Designing a minibinder for a Citrobacter colicin immunity domain-containing protein

How can a small helical protein grip a surface where acidic side chains lie among basic ones and exposed hydrophobic groups? This site on a colicin immunity domain-containing protein from Citrobacter poses that problem, since covering a charged group strips away its water, at a cost unless a partner takes the water's place. All structures here are modelled, so every effect on binding is a prediction rather than a measurement.

Target sequence: MTNASLWLIDSFLSGALSASEFDKHYSVAWRNYRDSDDINEIDENTKLYVDCVFTALDLYCSDPKLRDDNYLDDCALLSEVASLNKRWRGSD

Starting binder: HILRRQHKEIIANYKELEKKLKAAVAALSGSERSFIQRKLNFIRDYKKAYQLMDMDNPDDYLHIFNSIGRAFKVIAPTQKLIAKYEQKLKDAQ

The predicted pose of the binder on its target:
Amino acid sequence: MTNASLWLIDSFLSGALSASEFDKHYSVAWRNYRDSDDINEIDENTKLYVDCVFTALDLYCSDPKLRDDNYLDDCALLSEVASLNKRWRGSD
Amino acid sequence: HILRRQHKEIIANYKELEKKLKAAVAALSGSERSFIQRKLNFIRDYKKAYQLMDMDNPDDYLHIFNSIGRAFKVIAPTQKLIAKYEQKLKDAQ
Repeated sequence: MTNASLWLIDSFLSGALSASEFDKHYSVAWRNYRDSDDINEIDENTKLYVDCVFTALDLYCSDPKLRDDNYLDDCALLSEVASLNKRWRGSD
Repeated sequence: HILRRQHKEIIANYKELEKKLKAAVAALSGSERSFIQRKLNFIRDYKKAYQLMDMDNPDDYLHIFNSIGRAFKVIAPTQKLIAKYEQKLKDAQ
């Protein structure tokens, strides 16, 4: 179940998905991870990573008319997710 | 005991945010309505995640603790967003 979330994050970081494509798909994958029967078998650092990416996506706004200082554009979202990935890889 | 108290407070905060976001969606239109609807969907997703946690299972303790920390990072910005749109709606009257 987390494999779909992890695959989507990797696809975004590699440039295979735009920020808007990532936004479109990640919430569904995250929800399936949340509801999965095996969530308690997933290590805590991976759960933290996947959940922090969901929280970063919450702050994503593609429309500059609606975006304020608390929200992320496409580049800032990519930078935030890259930072979370680096932290996750360093904790493992 | 303290985790149960914080758990109840977080769920109550999410319910209050949900109530206020629903009211804002009903009063807004166009891209602003869609933006606030998206935030409402995130709040509903967080609330359900929190309700699914088993506060009696010590194996979940670290996940629960991290989830409480993350809840505080979400709630305050959402309260600020709600206040902004409530003021905007008040000014439009």

The binder meets the target with its second and third helices. Each candidate carries substitutions in the reference, meaning the best binder so far, and is judged against it. The starting binder is the first reference.

1. What happens when D45E and K48M in helix 2 are combined with D60L in helix 3? Prediction: The modelled interface deteriorates, and the reference stays. Binder E45 keeps the aspartate's salt bridges to target R31 and R34, while M48 rests against target R34 without the lysine's like charge. L60 remains peripheral. These changes look harmless, but binder R38 loses its hydrogen bond to the backbone of target D58, and binder L52 leaves target R34, which may account for the setback.

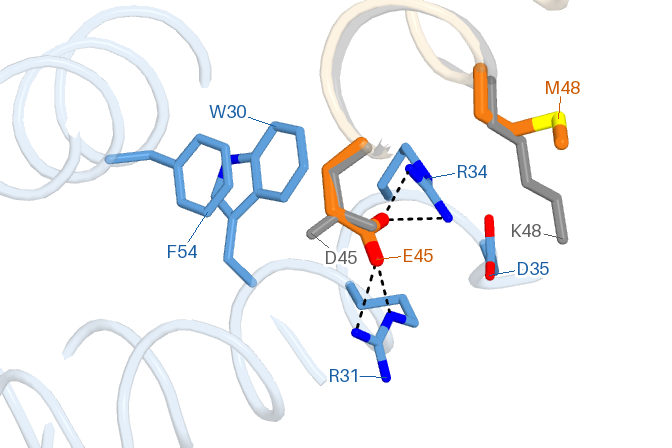
Binder substitutions D45E and K48M near target R31, R34, D35 and F54, with old side chains gray, new ones orange and target residues blue. Only one of the repeated predictions is pictured each time, with dashes for its possible hydrogen bonds; the text counts only contacts that most of the models share.

2. How does the binder fare with F35I, D45L and D60Q? Prediction: The set is strongly deleterious and is dropped. No reliable bound arrangement emerges, so the new contacts are unknown. In the reference, binder F35 lies against target C61, L66 and Y71, binder D45 pairs with target R31 and R34, and binder D60 only grazes the target. Losing the aromatic ring or the charge pairing could matter, but the effects cannot be separated.

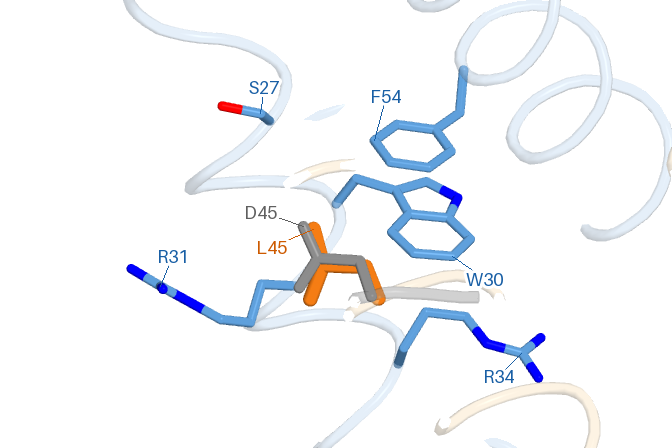
Binder substitution D45L, with target W30, R31, R34 and F54.

3. What do L52K, L62E and T78Y do together? Prediction: They boost binding in the model, and this candidate becomes the reference. On helix 2, K52 trades leucine's contact with target R34 for a salt bridge to target D35. On helix 3, Y78 reaches target D58, which threonine does not steadily touch, adding packing and a hydrogen bond. E62 gives up leucine's contact with target E44. The new partners for the target's acids plausibly explain the gain, though no substitution earns the credit alone.

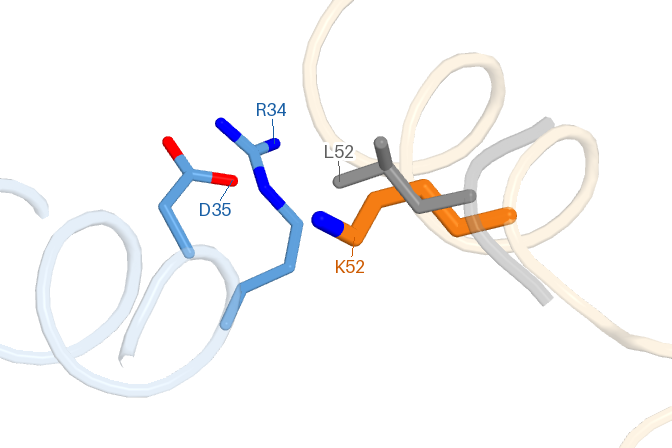
Binder substitution L52K beside target R34 and D35.

4. What follows from R38E, F42S and R70G? Prediction: The modelled interface deteriorates sharply, and none is kept. Binder R38 forms a salt bridge with target D23 and hydrogen bonds to the backbone of target L57, D58 and Y60, whereas E38 turns to target R31. S42 hydrogen-bonds to target D58 but lacks the phenylalanine's packing against target F54 and L57, and G70 loses the salt bridge to target D51. The binder shifts position, probably because so many supports go at once.

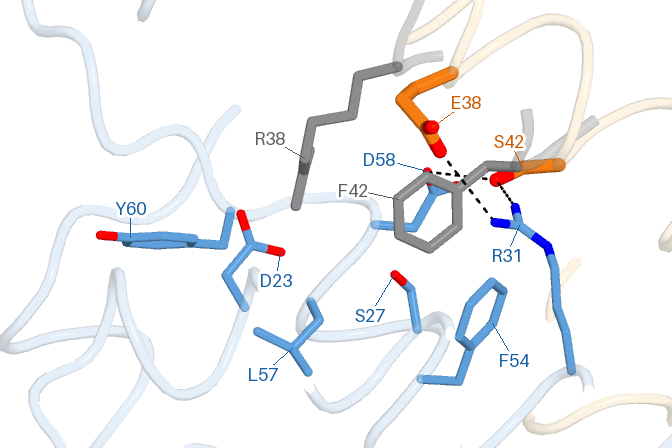
Binder substitutions F42S and R38E among target D23, R31, F54, L57 and D58.

5. What is the effect of Y78K alone? Prediction: It is deleterious, so tyrosine stays. Lysine makes a salt bridge with target D58 in place of the tyrosine's hydrogen bond and packing, while binder R38 loses its bonds to the backbone of target D58 and Y60. A polar ring appears to suit this spot better than a flexible, complementary charge.

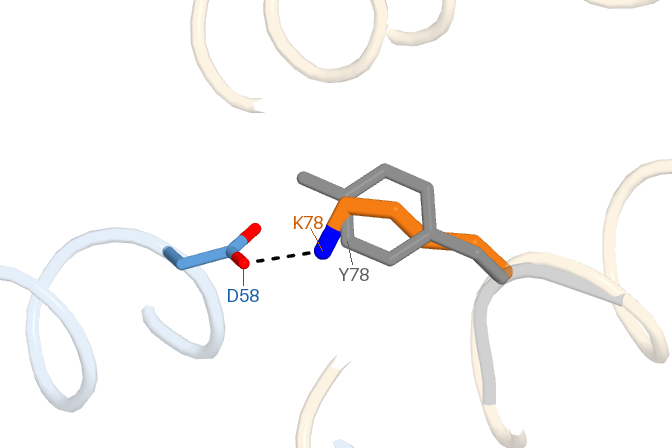
Binder substitution Y78K next to target D58.

6. How does K39H, in helix 2, affect the complex? Prediction: Binding is expected to diminish, and lysine is retained. Binder K39 engages target D58 through both a salt bridge and a hydrogen bond to its backbone. Histidine instead packs against and hydrogen-bonds to target Y71, and binder K84 gains a salt bridge to target D68. These apparently do not make up for releasing D58, which a long, charged side chain is better placed to hold.

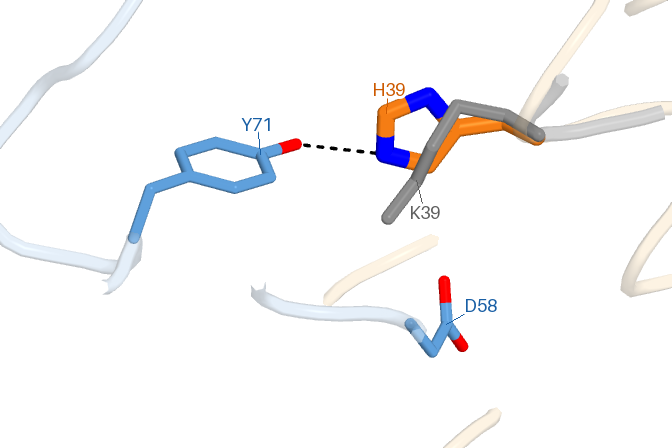
Binder substitution K39H, with target D58 and Y71.

7. What comes of Y46S, further along the same helix? Prediction: The modelled interface deteriorates, leaving the reference unchanged. Binder Y46 lies against target F54 and D58 and hydrogen-bonds to the latter, while serine scarcely reaches F54. Neighbouring binder D45 also loses contact with target F54, and binder K48 loses its salt bridge to target D35. A hydroxyl seems of little use here without the ring that carries it to the target.

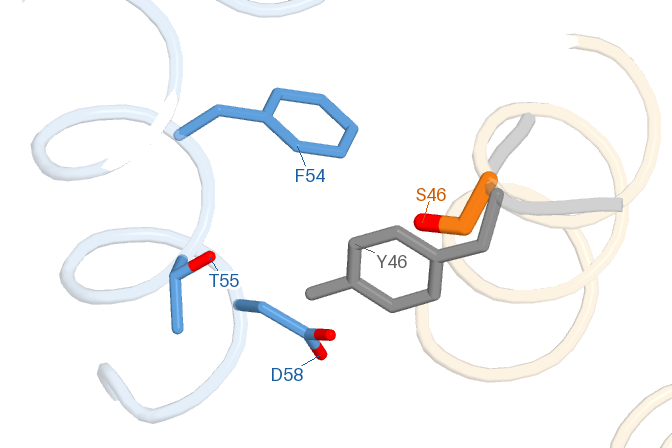
Binder substitution Y46S near target F54, T55 and D58.

8. What does R70N do in helix 3? Prediction: It is beneficial and joins the reference. The arginine's salt bridge to target D51 disappears, and asparagine only brushes target T55. Elsewhere, binder D59 gains contact with target N40 and binder H63 with target L48, although binder E62 comes near the like charge of target E44. The smaller side chain may let the helix settle more favorably, outweighing the lost charge pair.

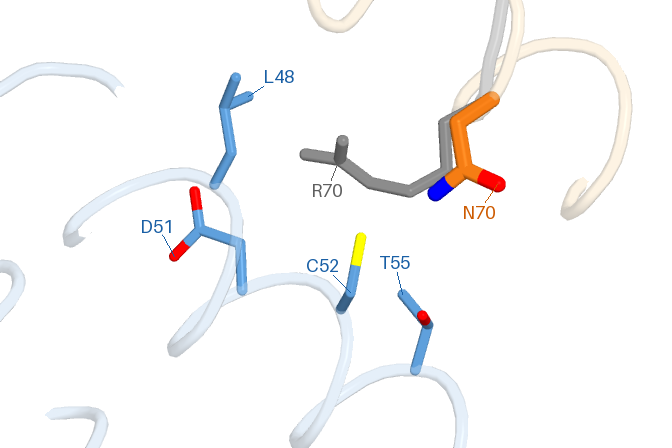
Binder substitution R70N facing target L48, D51, C52 and T55.

9. How does a candidate with R38D, E62H and L81M compare? Prediction: Computed binding diminishes greatly, and the set is discarded. D38 holds none of the arginine's contacts with target D23 or the nearby backbone, and binder F42 loses target L57. H62 still touches target E44, now without a like charge, and M81 stays at the fringe of target Y71. The likeliest cause is position 38, where a short acid cannot replace a long, positive hydrogen-bond donor.

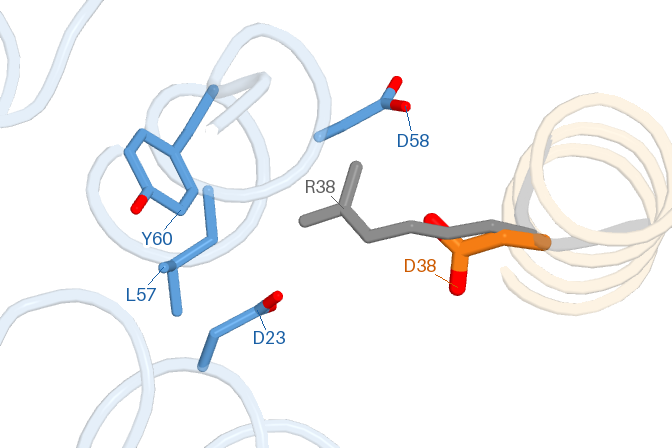
Binder substitution R38D, with target D23, L57, D58 and Y60.

10. What about F72N, in helix 3? Prediction: It is strongly deleterious, so phenylalanine remains. Neither side chain has a lasting contact with the target, yet binder K52 loses its salt bridge to target D35 and binder D59 parts from target N40. The phenylalanine may support the binder's own helical packing, which a small polar residue could disturb.

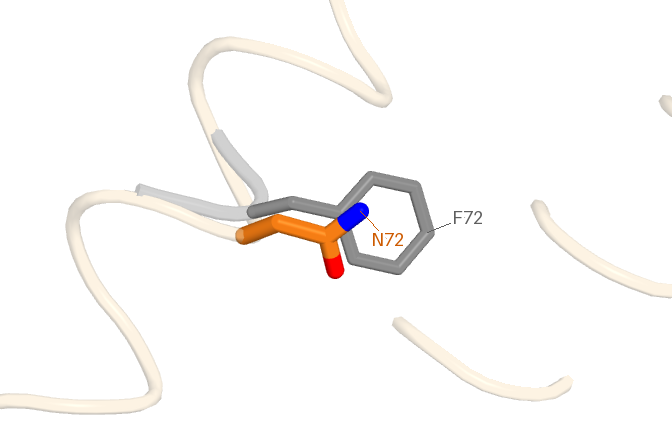
Binder substitution F72N, with no target residue close enough to draw.

11. Where does R4K, in helix 1, leave the design? Prediction: The substitution is deleterious and is not adopted. It preserves the positive charge, neither residue steadily touches the target, and no interface contact changes. The contacts do not explain this result.

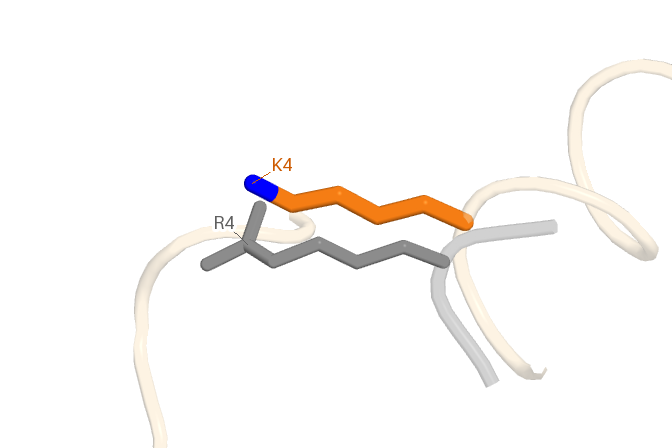
Binder substitution R4K, with no target residue near enough to appear.

12. What is the result of E62D? Prediction: The modelled interface deteriorates markedly, and glutamate stays. Binder E62 rests against target E44 despite their like charges, whereas aspartate, one methylene shorter, hardly meets it. Binder D59 also loses target N40, and binder H63 loses target K47 and L48. The penalty may reflect this wider loosening at the start of helix 3.

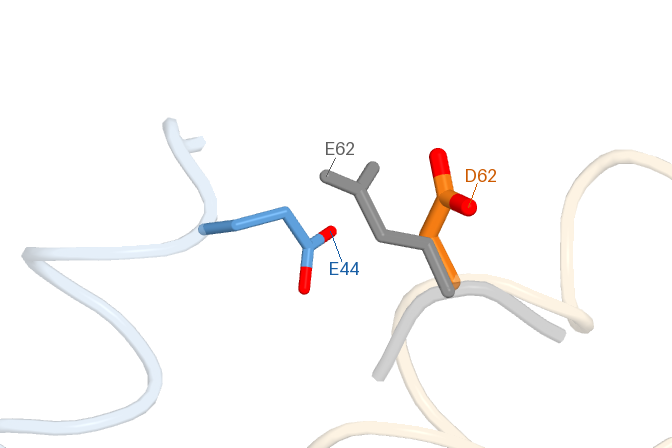
Binder substitution E62D beside target E44.

13. How do E62L, I64F and Y78H act in combination? Prediction: They are about neutral, and the reference stands. H78 keeps a hydrogen bond to target D58 without the tyrosine's packing, L62 only skims target E44, and position 64 stays out of steady contact. Binder N70 gains a hydrogen bond and packing with target T55, while binder Y46 loses that residue and binder D59 loses target N40. Gains and losses may cancel, and close contact from position 62 seems dispensable in this setting.

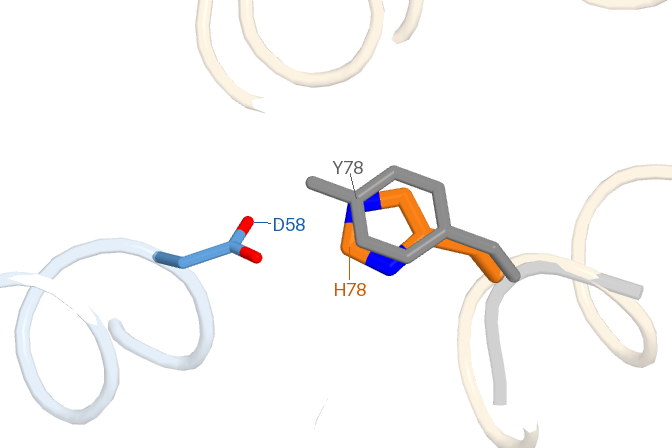
Binder substitution Y78H next to target D58.

14. What happens with E32V, Y46V and N66F? Prediction: Modelled binding diminishes steeply, so none carries forward. V46 still touches target F54 but gives up the tyrosine's contacts with target T55 and D58. F66 keeps contact with target L48 but cannot make asparagine's hydrogen bond to target E44, and position 32 remains marginal. Binder R38 and F42 lose some contacts too. Removing Y46 probably contributes, as the serine result suggests, but its share is uncertain.

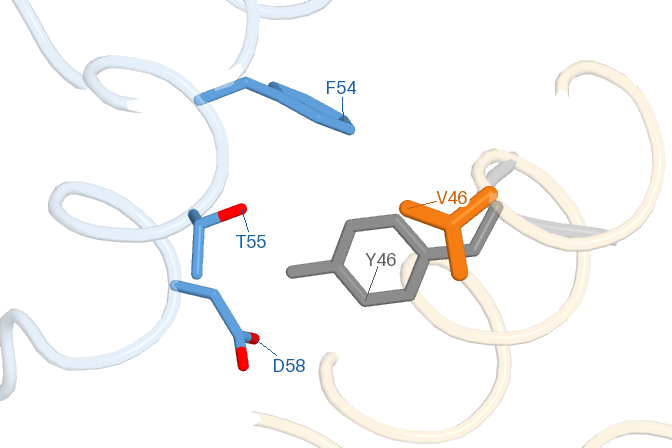
Binder substitution Y46V near target F54, T55 and D58.

15. How does the interface respond to R38Y alone? Prediction: It deteriorates severely in the model, and arginine is retained. Tyrosine packs against target D23 and hydrogen-bonds to it and to the backbone of target L57. However, the salt bridge is gone, along with the bonds to the backbone of target D58 and Y60. This suggests that the site needs arginine's combination of positive charge and several hydrogen-bond donors.

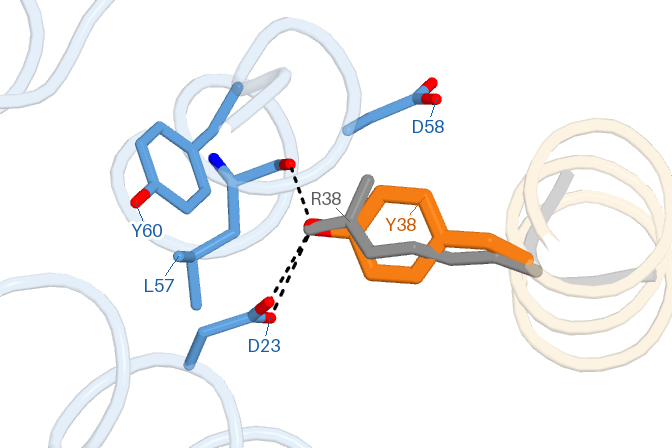
Binder substitution R38Y among target D23, L57, D58 and Y60.

16. What do D59Q, D60Q and L81Y bring to helix 3? Prediction: The combination is strongly deleterious and is set aside. Q59 loses the aspartate's contact with target N40, although Q60 hydrogen-bonds to that residue and, through its own backbone, to target K47. Y81, like leucine, hardly reaches target Y71. Binder K48 loses its salt bridge to target D35, and binder E62 moves off target E44. The new hydrogen bonds may come at the price of a poorer overall fit, but the contacts do not clearly explain so large a drop.

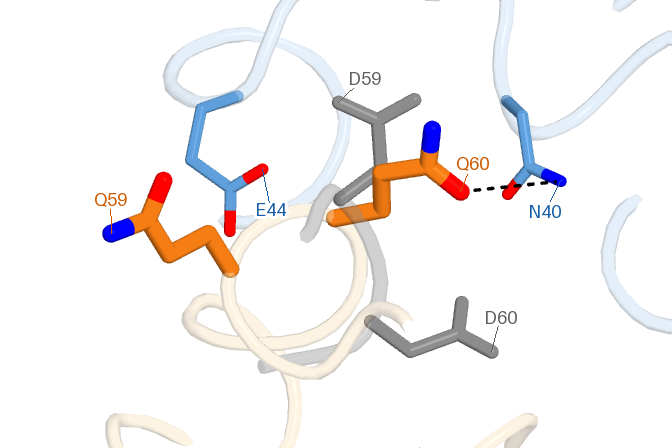
Binder substitutions D60Q and D59Q, with target N40 and E44.

The best design overall is candidate 8, which carries L52K, L62E, R70N and T78Y. It is predicted to be far better than the starting binder, and its interface is modelled with confidence.

Final binder: HILRRQHKEIIANYKELEKKLKAAVAALSGSERSFIQRKLNFIRDYKKAYQKMDMDNPDDYEHIFNSIGNAFKVIAPYQKLIAKYEQKLKDAQ

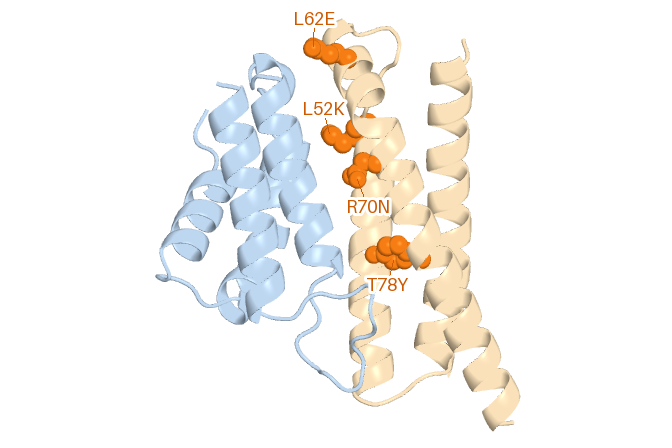
The whole final complex, with the target pale blue, the binder pale orange and side chains that differ from the start as orange spheres.

What does this target want from a binder? The predictions favor an interface carried by helix 2, with arginine at position 38 to engage target D23 and the backbone of target L57, D58 and Y60. They also favor surrounding target D58 with lysine at binder position 39 and tyrosines at 46 and 78, though histidine at 78 is tolerated in one combination. Binder F35 and F42 cover hydrophobic surface around target Y71 and F54. An acid at binder position 45 meets target R31 and R34, and lysines at 48 and 52 meet target D35, although these residues and the two phenylalanines are never varied alone.

On helix 3, the predictions favor asparagine over arginine at position 70, with binder H63 and N66 seated against target E44 and L48. They argue against acids or tyrosine at binder position 38, small side chains at 46, aspartate at 62 and lysine at 78. They also counsel care with binder F72 and R4, where substitutions are predicted to diminish binding even without steady contact with the target.